# Fitting a nanobody to RimM, swap by swap

The surface this nanobody covered was part helix and part strand, with greasy side chains lying among charged ones. It belonged to RimM, a 16S rRNA processing protein from Selenomonadaceae.

The target sequence, possibly a single domain: MDTVSLKMPVTIKAKLTEKLKAKLLKDLDEGIERAKLEVQQIDIQEKRVLQENEAADPTSQDMHRMNAIRQHFGEERQKRLDYCEQAAARKEETEKLVIGAEIVQGTLERQVEVHIGDDMRELMNVEVLVQDDKIIAIRG

The starting nanobody: QLQLVESGGGLVQAGGSMRLSCAASRNIGGYVMGWHRQAPGKQRELVAKIEDTDTDYADSVKGRFTISRDNTKNTVYLQMNSLKVEDTAVYYCAAYTYFLPYDYWGQGTQVTVSS

Every structure and every change in binding here was computed from models, not measured. Residues are numbered sequentially along each chain, not by an antibody scheme, and CDR1 to CDR3 are the nanobody's binding loops. Each mutant was built on and compared with the current lead, initially the starting nanobody.

## 1. T to V at position 97

In CDR3, T97 grazed the target's R90, V104 and Q105. The predicted verdict on valine was strongly detrimental. The mutant could not be placed reliably on RimM. Valine has nearly threonine's shape, so the missing hydroxyl may have mattered, though the contacts did not show how.

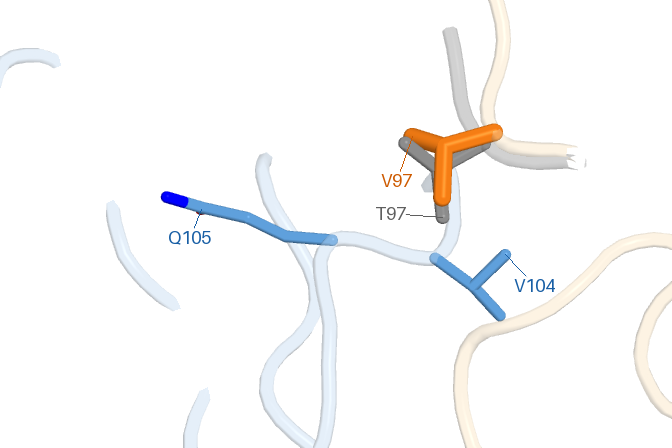
T to V at position 97, overlaid on the earlier pose, with the old side chain gray, the new one orange and target V104 and Q105 blue. These views use one predicted model apiece and draw its polar contacts as dashes; only those that persist from model to model count as bonds in the text.

## 2. F to Y at position 99

F99 in CDR3 nestled among the target's A14, L20, L24, I103 and Q105. With tyrosine, predicted affinity stood far below the current lead's. No dependable binding arrangement emerged. This largely greasy pocket may have had little room for an added hydroxyl.

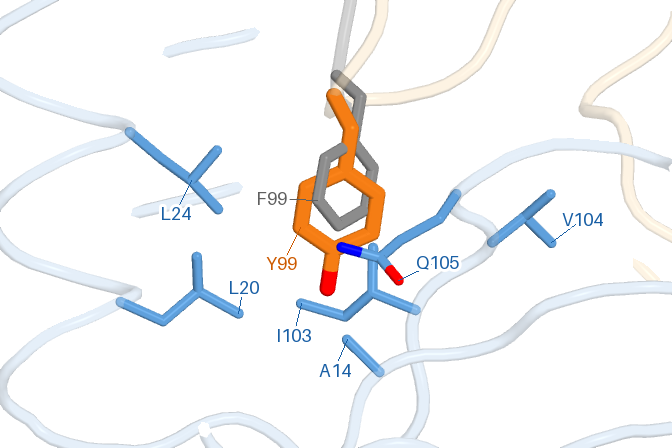
F to Y at position 99, with target A14, L20, L24, I103, V104 and Q105.

## 3. K to N at position 49

K49 in CDR2 formed a salt bridge, a pairing of opposite charges, with the target's E93. After the swap, the binder showed a large loss in computed affinity. Its placement became uncertain, probably because short, neutral asparagine could not replace that pairing.

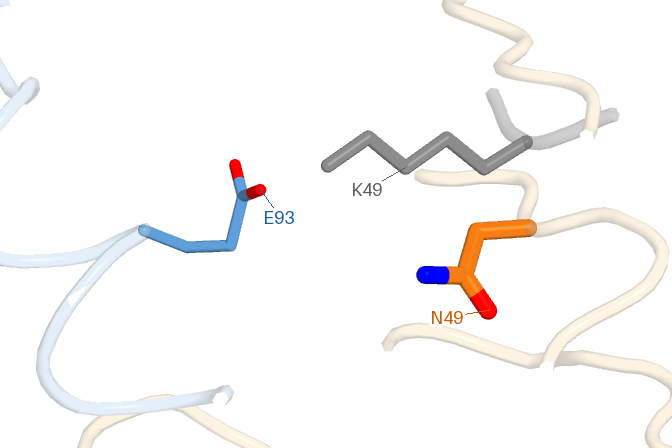
K to N at position 49, with target E93.

## 4. F to M at position 99

This swap put a flexible chain in place of the CDR3 ring lying against target A14, L20, L24, I103 and Q105. The model judged it very harmful and found no convincing complex. Methionine is also hydrophobic, so greasiness alone was apparently not enough.

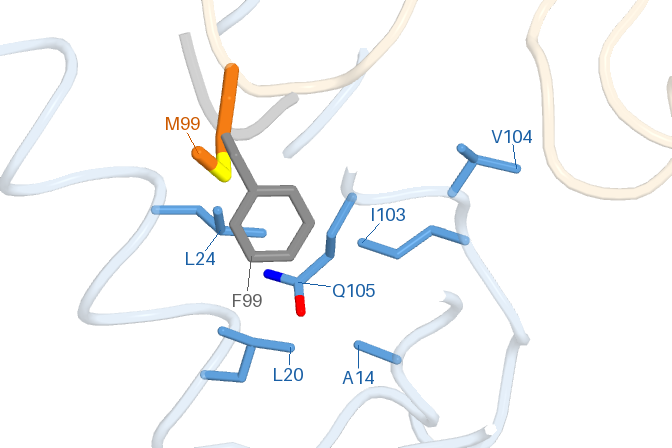
F to M at position 99, among target A14, L20, L24, I103, V104 and Q105.

## 5. E to N at position 51

E51 in CDR2 rested against the target's V104 and hydrogen-bonded to its backbone. Modelled affinity with asparagine fell below that of the current lead.

N51 made no lasting contact, perhaps for lack of reach, and the binder shifted. Its R26, N27 and G29 picked up target P9, N125 and K13, respectively, while its G30 lost a hydrogen bond to target T107 and its D52 lost a salt bridge to target K13.

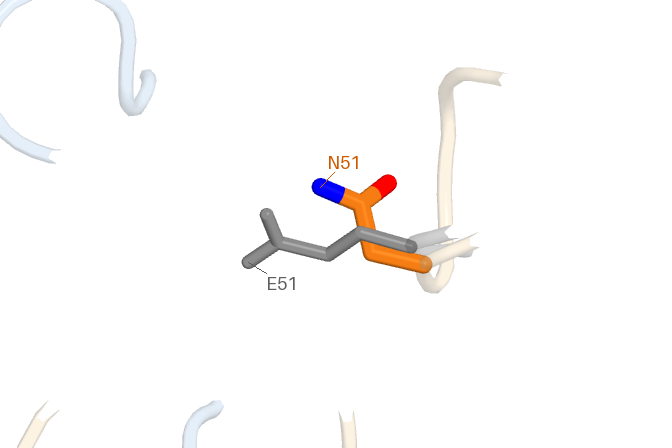
E to N at position 51, with the old binder overlaid on the new pose.

## 6. G to M at position 30

G30 in CDR1 made a backbone hydrogen bond to the target's T107. With methionine, the binder was expected to lose much of its affinity. The model could not settle on a complex. Glycine's small size or backbone freedom may have let the loop approach the target strand.

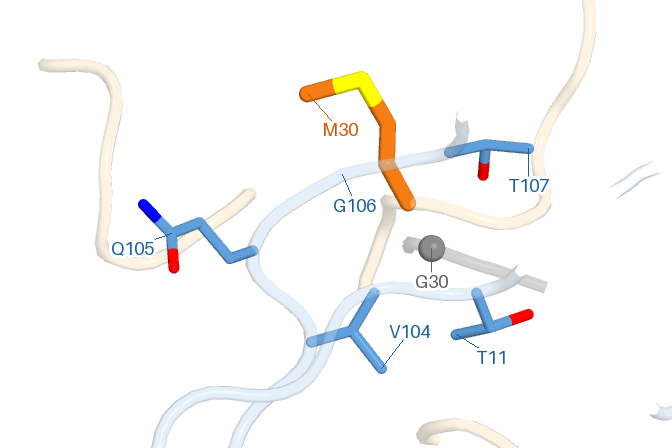
G to M at position 30, with target T11 and V104 through T107.

## 7. T to E at position 97

Here a negative charge replaced the CDR3 threonine that brushed target R90, V104 and Q105. The computed verdict was heavily unfavorable. Despite the positive R90 nearby, no trustworthy fit appeared, suggesting that glutamate could not fill threonine's local role.

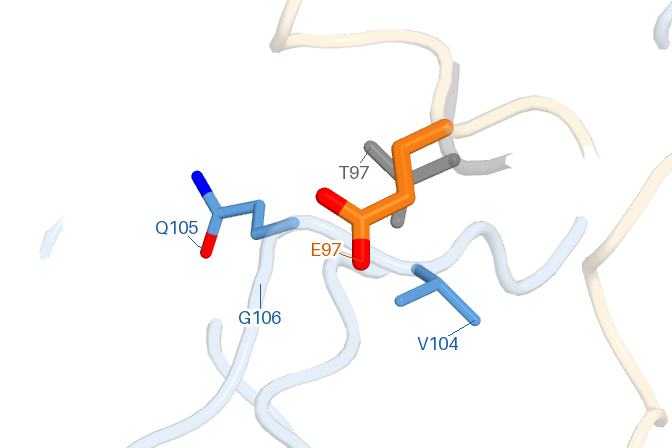
T to E at position 97, with target V104, Q105 and G106.

## 8. D to E at position 52

D52 in CDR2 formed a salt bridge with target K13, close to the like-charged target E127. Predicted affinity after the swap lay far below the current lead's. The binding geometry was unresolved. Glutamate's extra carbon may have misplaced the charge between an attractive neighbor and a repulsive one.

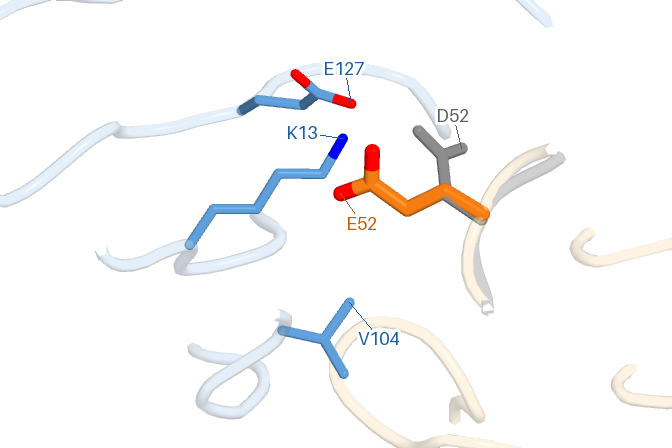
D to E at position 52, overlaid on the earlier pose, with target K13, V104 and E127.

## 9. L to M at position 100

L100 in CDR3 only skimmed the target's R90. After the swap, the binder showed a gain in predicted affinity, and this mutant became the current lead. M100 had no consistent contact with RimM, so the contacts did not explain the gain. An unbranched chain may have suited the loop better.

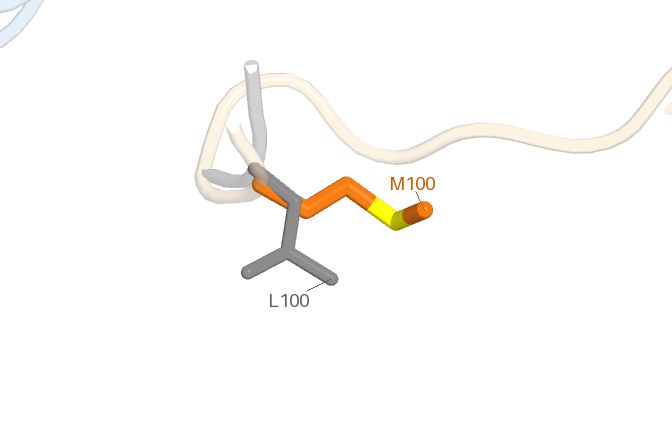
L to M at position 100, with no target residue near enough to draw.

## 10. Y to R at position 98

Y98 in CDR3 lay against target R90, E93, T94, L97 and I103, and hydrogen-bonded to E93. Arginine was predicted to be severely detrimental. No reliable complex formed in the model, plausibly because a broad ring was lost and a positive charge arrived near target R90.

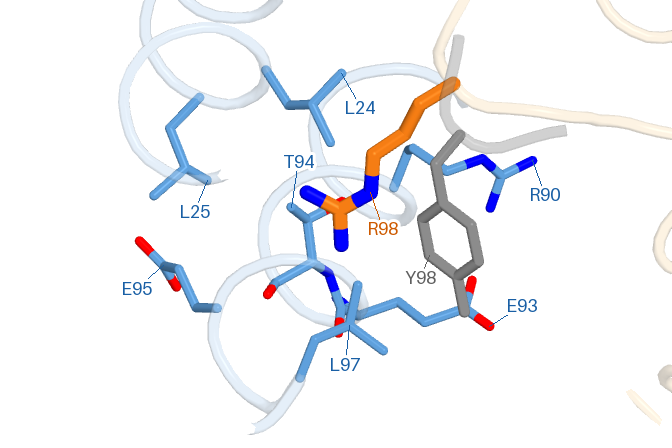
Y to R at position 98, overlaid on the earlier pose, with target residues including R90, E93, T94 and L97.

## 11. T to L at position 97

Leucine replaced the CDR3 threonine that lightly met target R90, V104 and Q105. Computed affinity ended up far below that of the current lead.

The leucine pressed against target V104, and both it and binder M100 gained backbone hydrogen bonds to target R90. However, binder E51 lost its hold on target V104, and binder N27 left target P9. Like valine and glutamate, leucine may have disturbed a loop arrangement that depended on threonine.

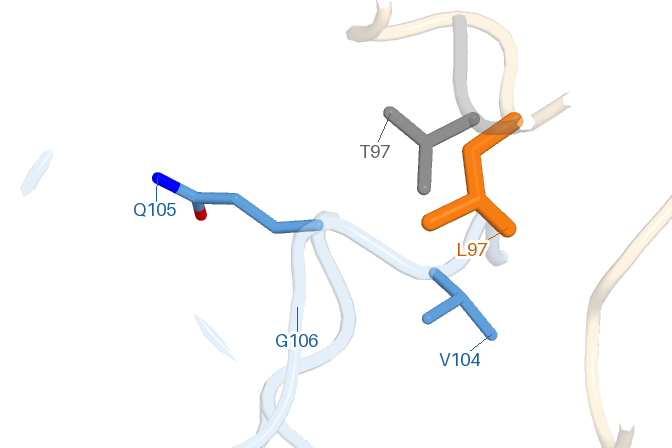
T to L at position 97, with target V104, Q105 and G106.

## 12. P to G at position 101

P101 in CDR3 made glancing contact with the target's Y83. After the swap, the binder suffered a steep loss in modelled affinity. Glycine still grazed Y83, but binder Y102 came away from that residue, and binder N27 from target T107. Proline's rigidity had probably helped position its neighbors.

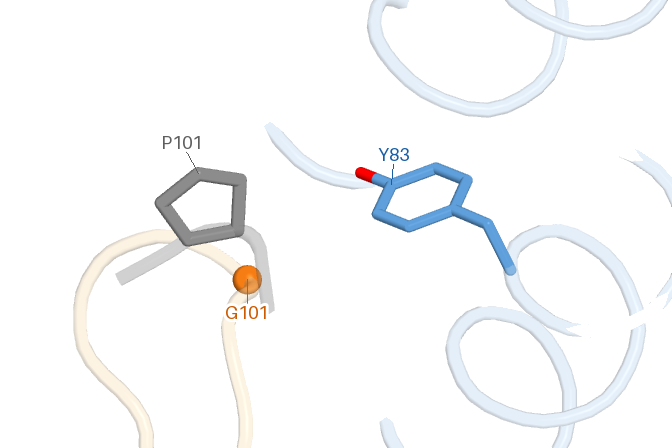
P to G at position 101, with target Y83.

## 13. V to I at position 32

V32 in CDR1 just reached the target's V104. The predicted verdict on isoleucine was beneficial, and it joined M100 in the current lead. I32 touched V104 only lightly too, leaving the gain unexplained by contacts. Its extra carbon might have improved local packing.

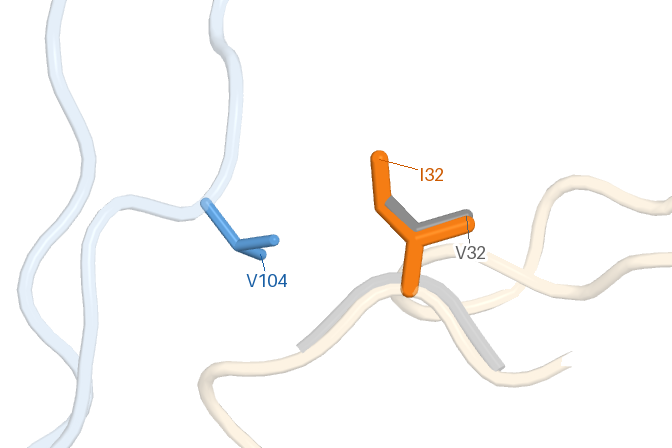
V to I at position 32, with target V104.

## 14. Y to K at position 96

Y96 in CDR3 leaned on target R90 and E93 and hydrogen-bonded to the latter. With lysine, expected affinity stood far below the current lead's. The binder had no clear placement. Lysine could in principle pair with E93, but it lacked the ring and may have been repelled by R90.

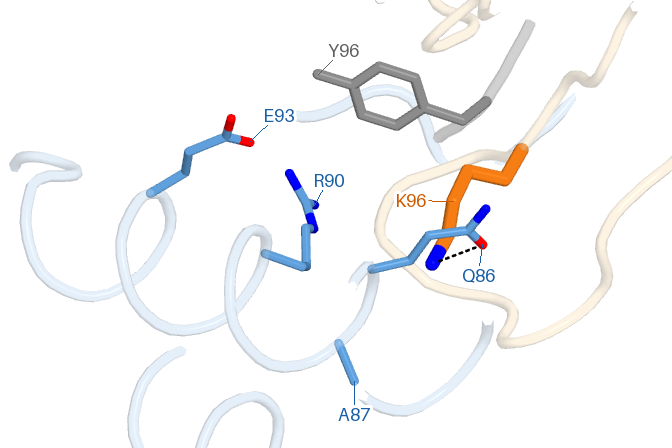
Y to K at position 96, with target Q86, A87, R90 and E93.

## 15. E to D at position 51

This swap shortened the CDR2 side chain that touched target V104 and bonded to its backbone. Afterward, the binder showed a large predicted loss in affinity. D51 kept the charge but held no stable contact. As with asparagine, the likely problem was reach.

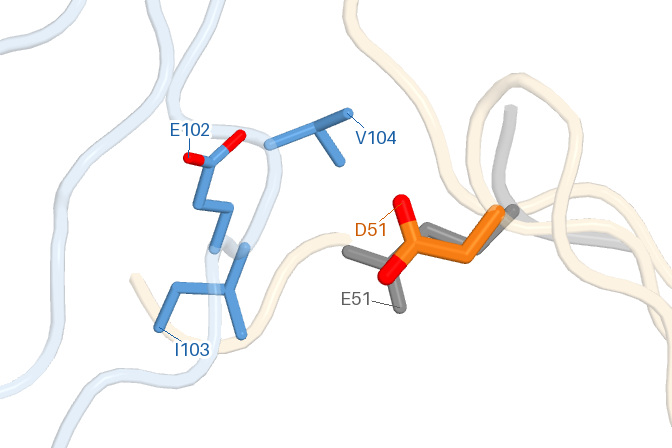
E to D at position 51, with target E102, I103 and V104.

## 16. G to I at position 30

A branched side chain was added where the CDR1 backbone bonded to target T107. The model rated this mutant highly detrimental.

I30 sat against target V104, G106 and T107, and binder T97 gained a backbone hydrogen bond to target R90. Yet binder E51 lost target V104, and binder N27 lost target P9. Bulk here seemed to buy new contacts at the expense of better ones.

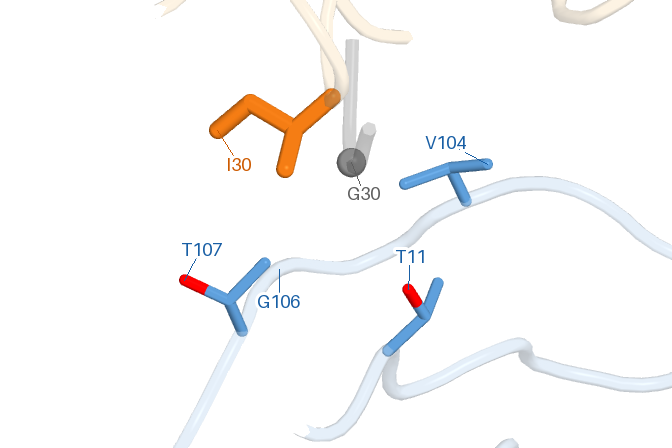
G to I at position 30, with target T11, V104, G106 and T107.

## 17. F to N at position 99

A small polar group replaced the CDR3 ring lodged among target A14, L20, L24, I103 and Q105. Predicted affinity came out below the current lead's.

N99 kept only Q105, adding a hydrogen bond to it, and binder Y98 lost target T94. Vacating the greasy pocket probably caused the drop. The contacts did not explain why tyrosine and methionine had cost more.

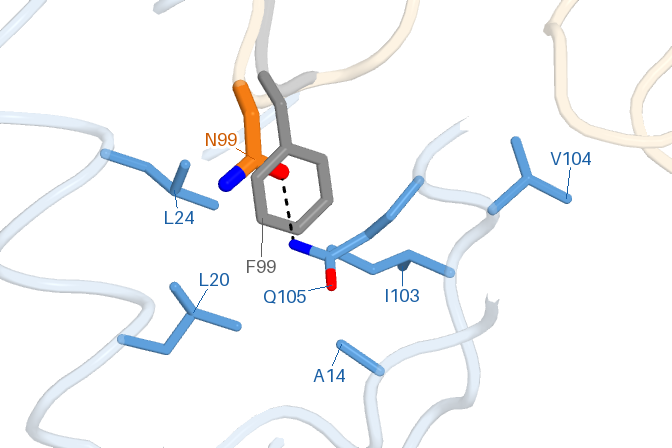
F to N at position 99, with target A14, L20, L24, I103, V104 and Q105.

## 18. Y to E at position 102

Y102 in CDR3 rested against the target's Y83. After the swap, the binder showed a sharp loss in computed affinity.

The binder shifted, leaving the glutamate faintly touching target Q105 and G106. Binder R26 found target P9, T11 and M124, but binder N27 left P9, and binder G30 and E51 lost their hydrogen bonds. The paired tyrosines may have steadied the original orientation.

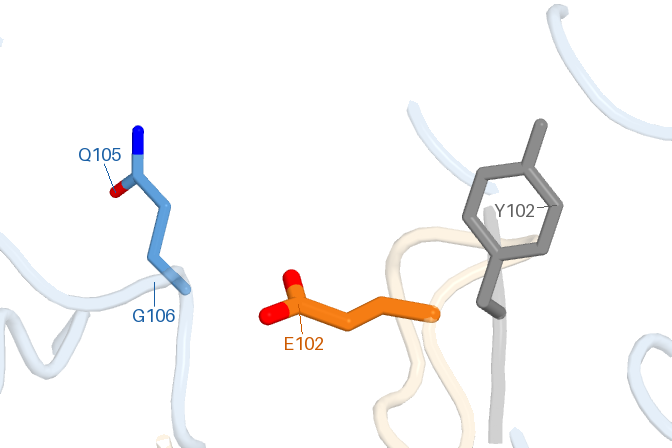
Y to E at position 102, with the old binder overlaid on the new pose beside target Q105 and G106.

## What RimM wants from a binder

The best design carried L to M at position 100 and V to I at position 32, and its predicted binding was far better than the starting nanobody's.

Its sequence: QLQLVESGGGLVQAGGSMRLSCAASRNIGGYIMGWHRQAPGKQRELVAKIEDTDTDYADSVKGRFTISRDNTKNTVYLQMNSLKVEDTAVYYCAAYTYFMPYDYWGQGTQVTVSS

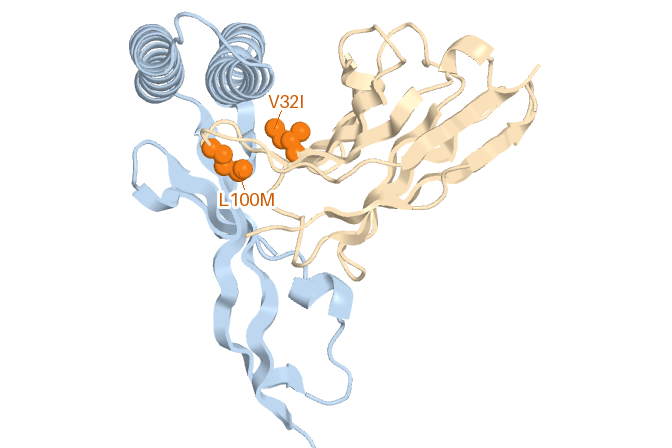
The final complex, with RimM pale blue, the nanobody pale orange and its changed side chains, I32 and M100, as orange spheres.

The predictions favored an aromatic CDR3. They preferred phenylalanine at binder position 99, in the pocket of target A14, L20, L24 and I103. They also favored tyrosines at 96 and 98 against target R90 and E93, and another at 102 against target Y83.

Around those rings, they favored polar side chains of particular length: binder K49 for target E93, binder E51 for the backbone of target V104, and binder D52 for target K13. Binder D103 also formed a salt bridge with target R90, but was never varied.

In the binder's loops, the models preferred keeping glycine at 30, threonine at 97 and proline at 101. Both predicted gains came from modest hydrophobic swaps at lightly contacting positions, although 97 and 101 showed that light contact did not make a position free to change.

The predictions argued against replacing the rings, resizing the CDR2 acids, adding bulk at position 30, or trading the established hydrogen bonds to RimM's strand for new contacts elsewhere.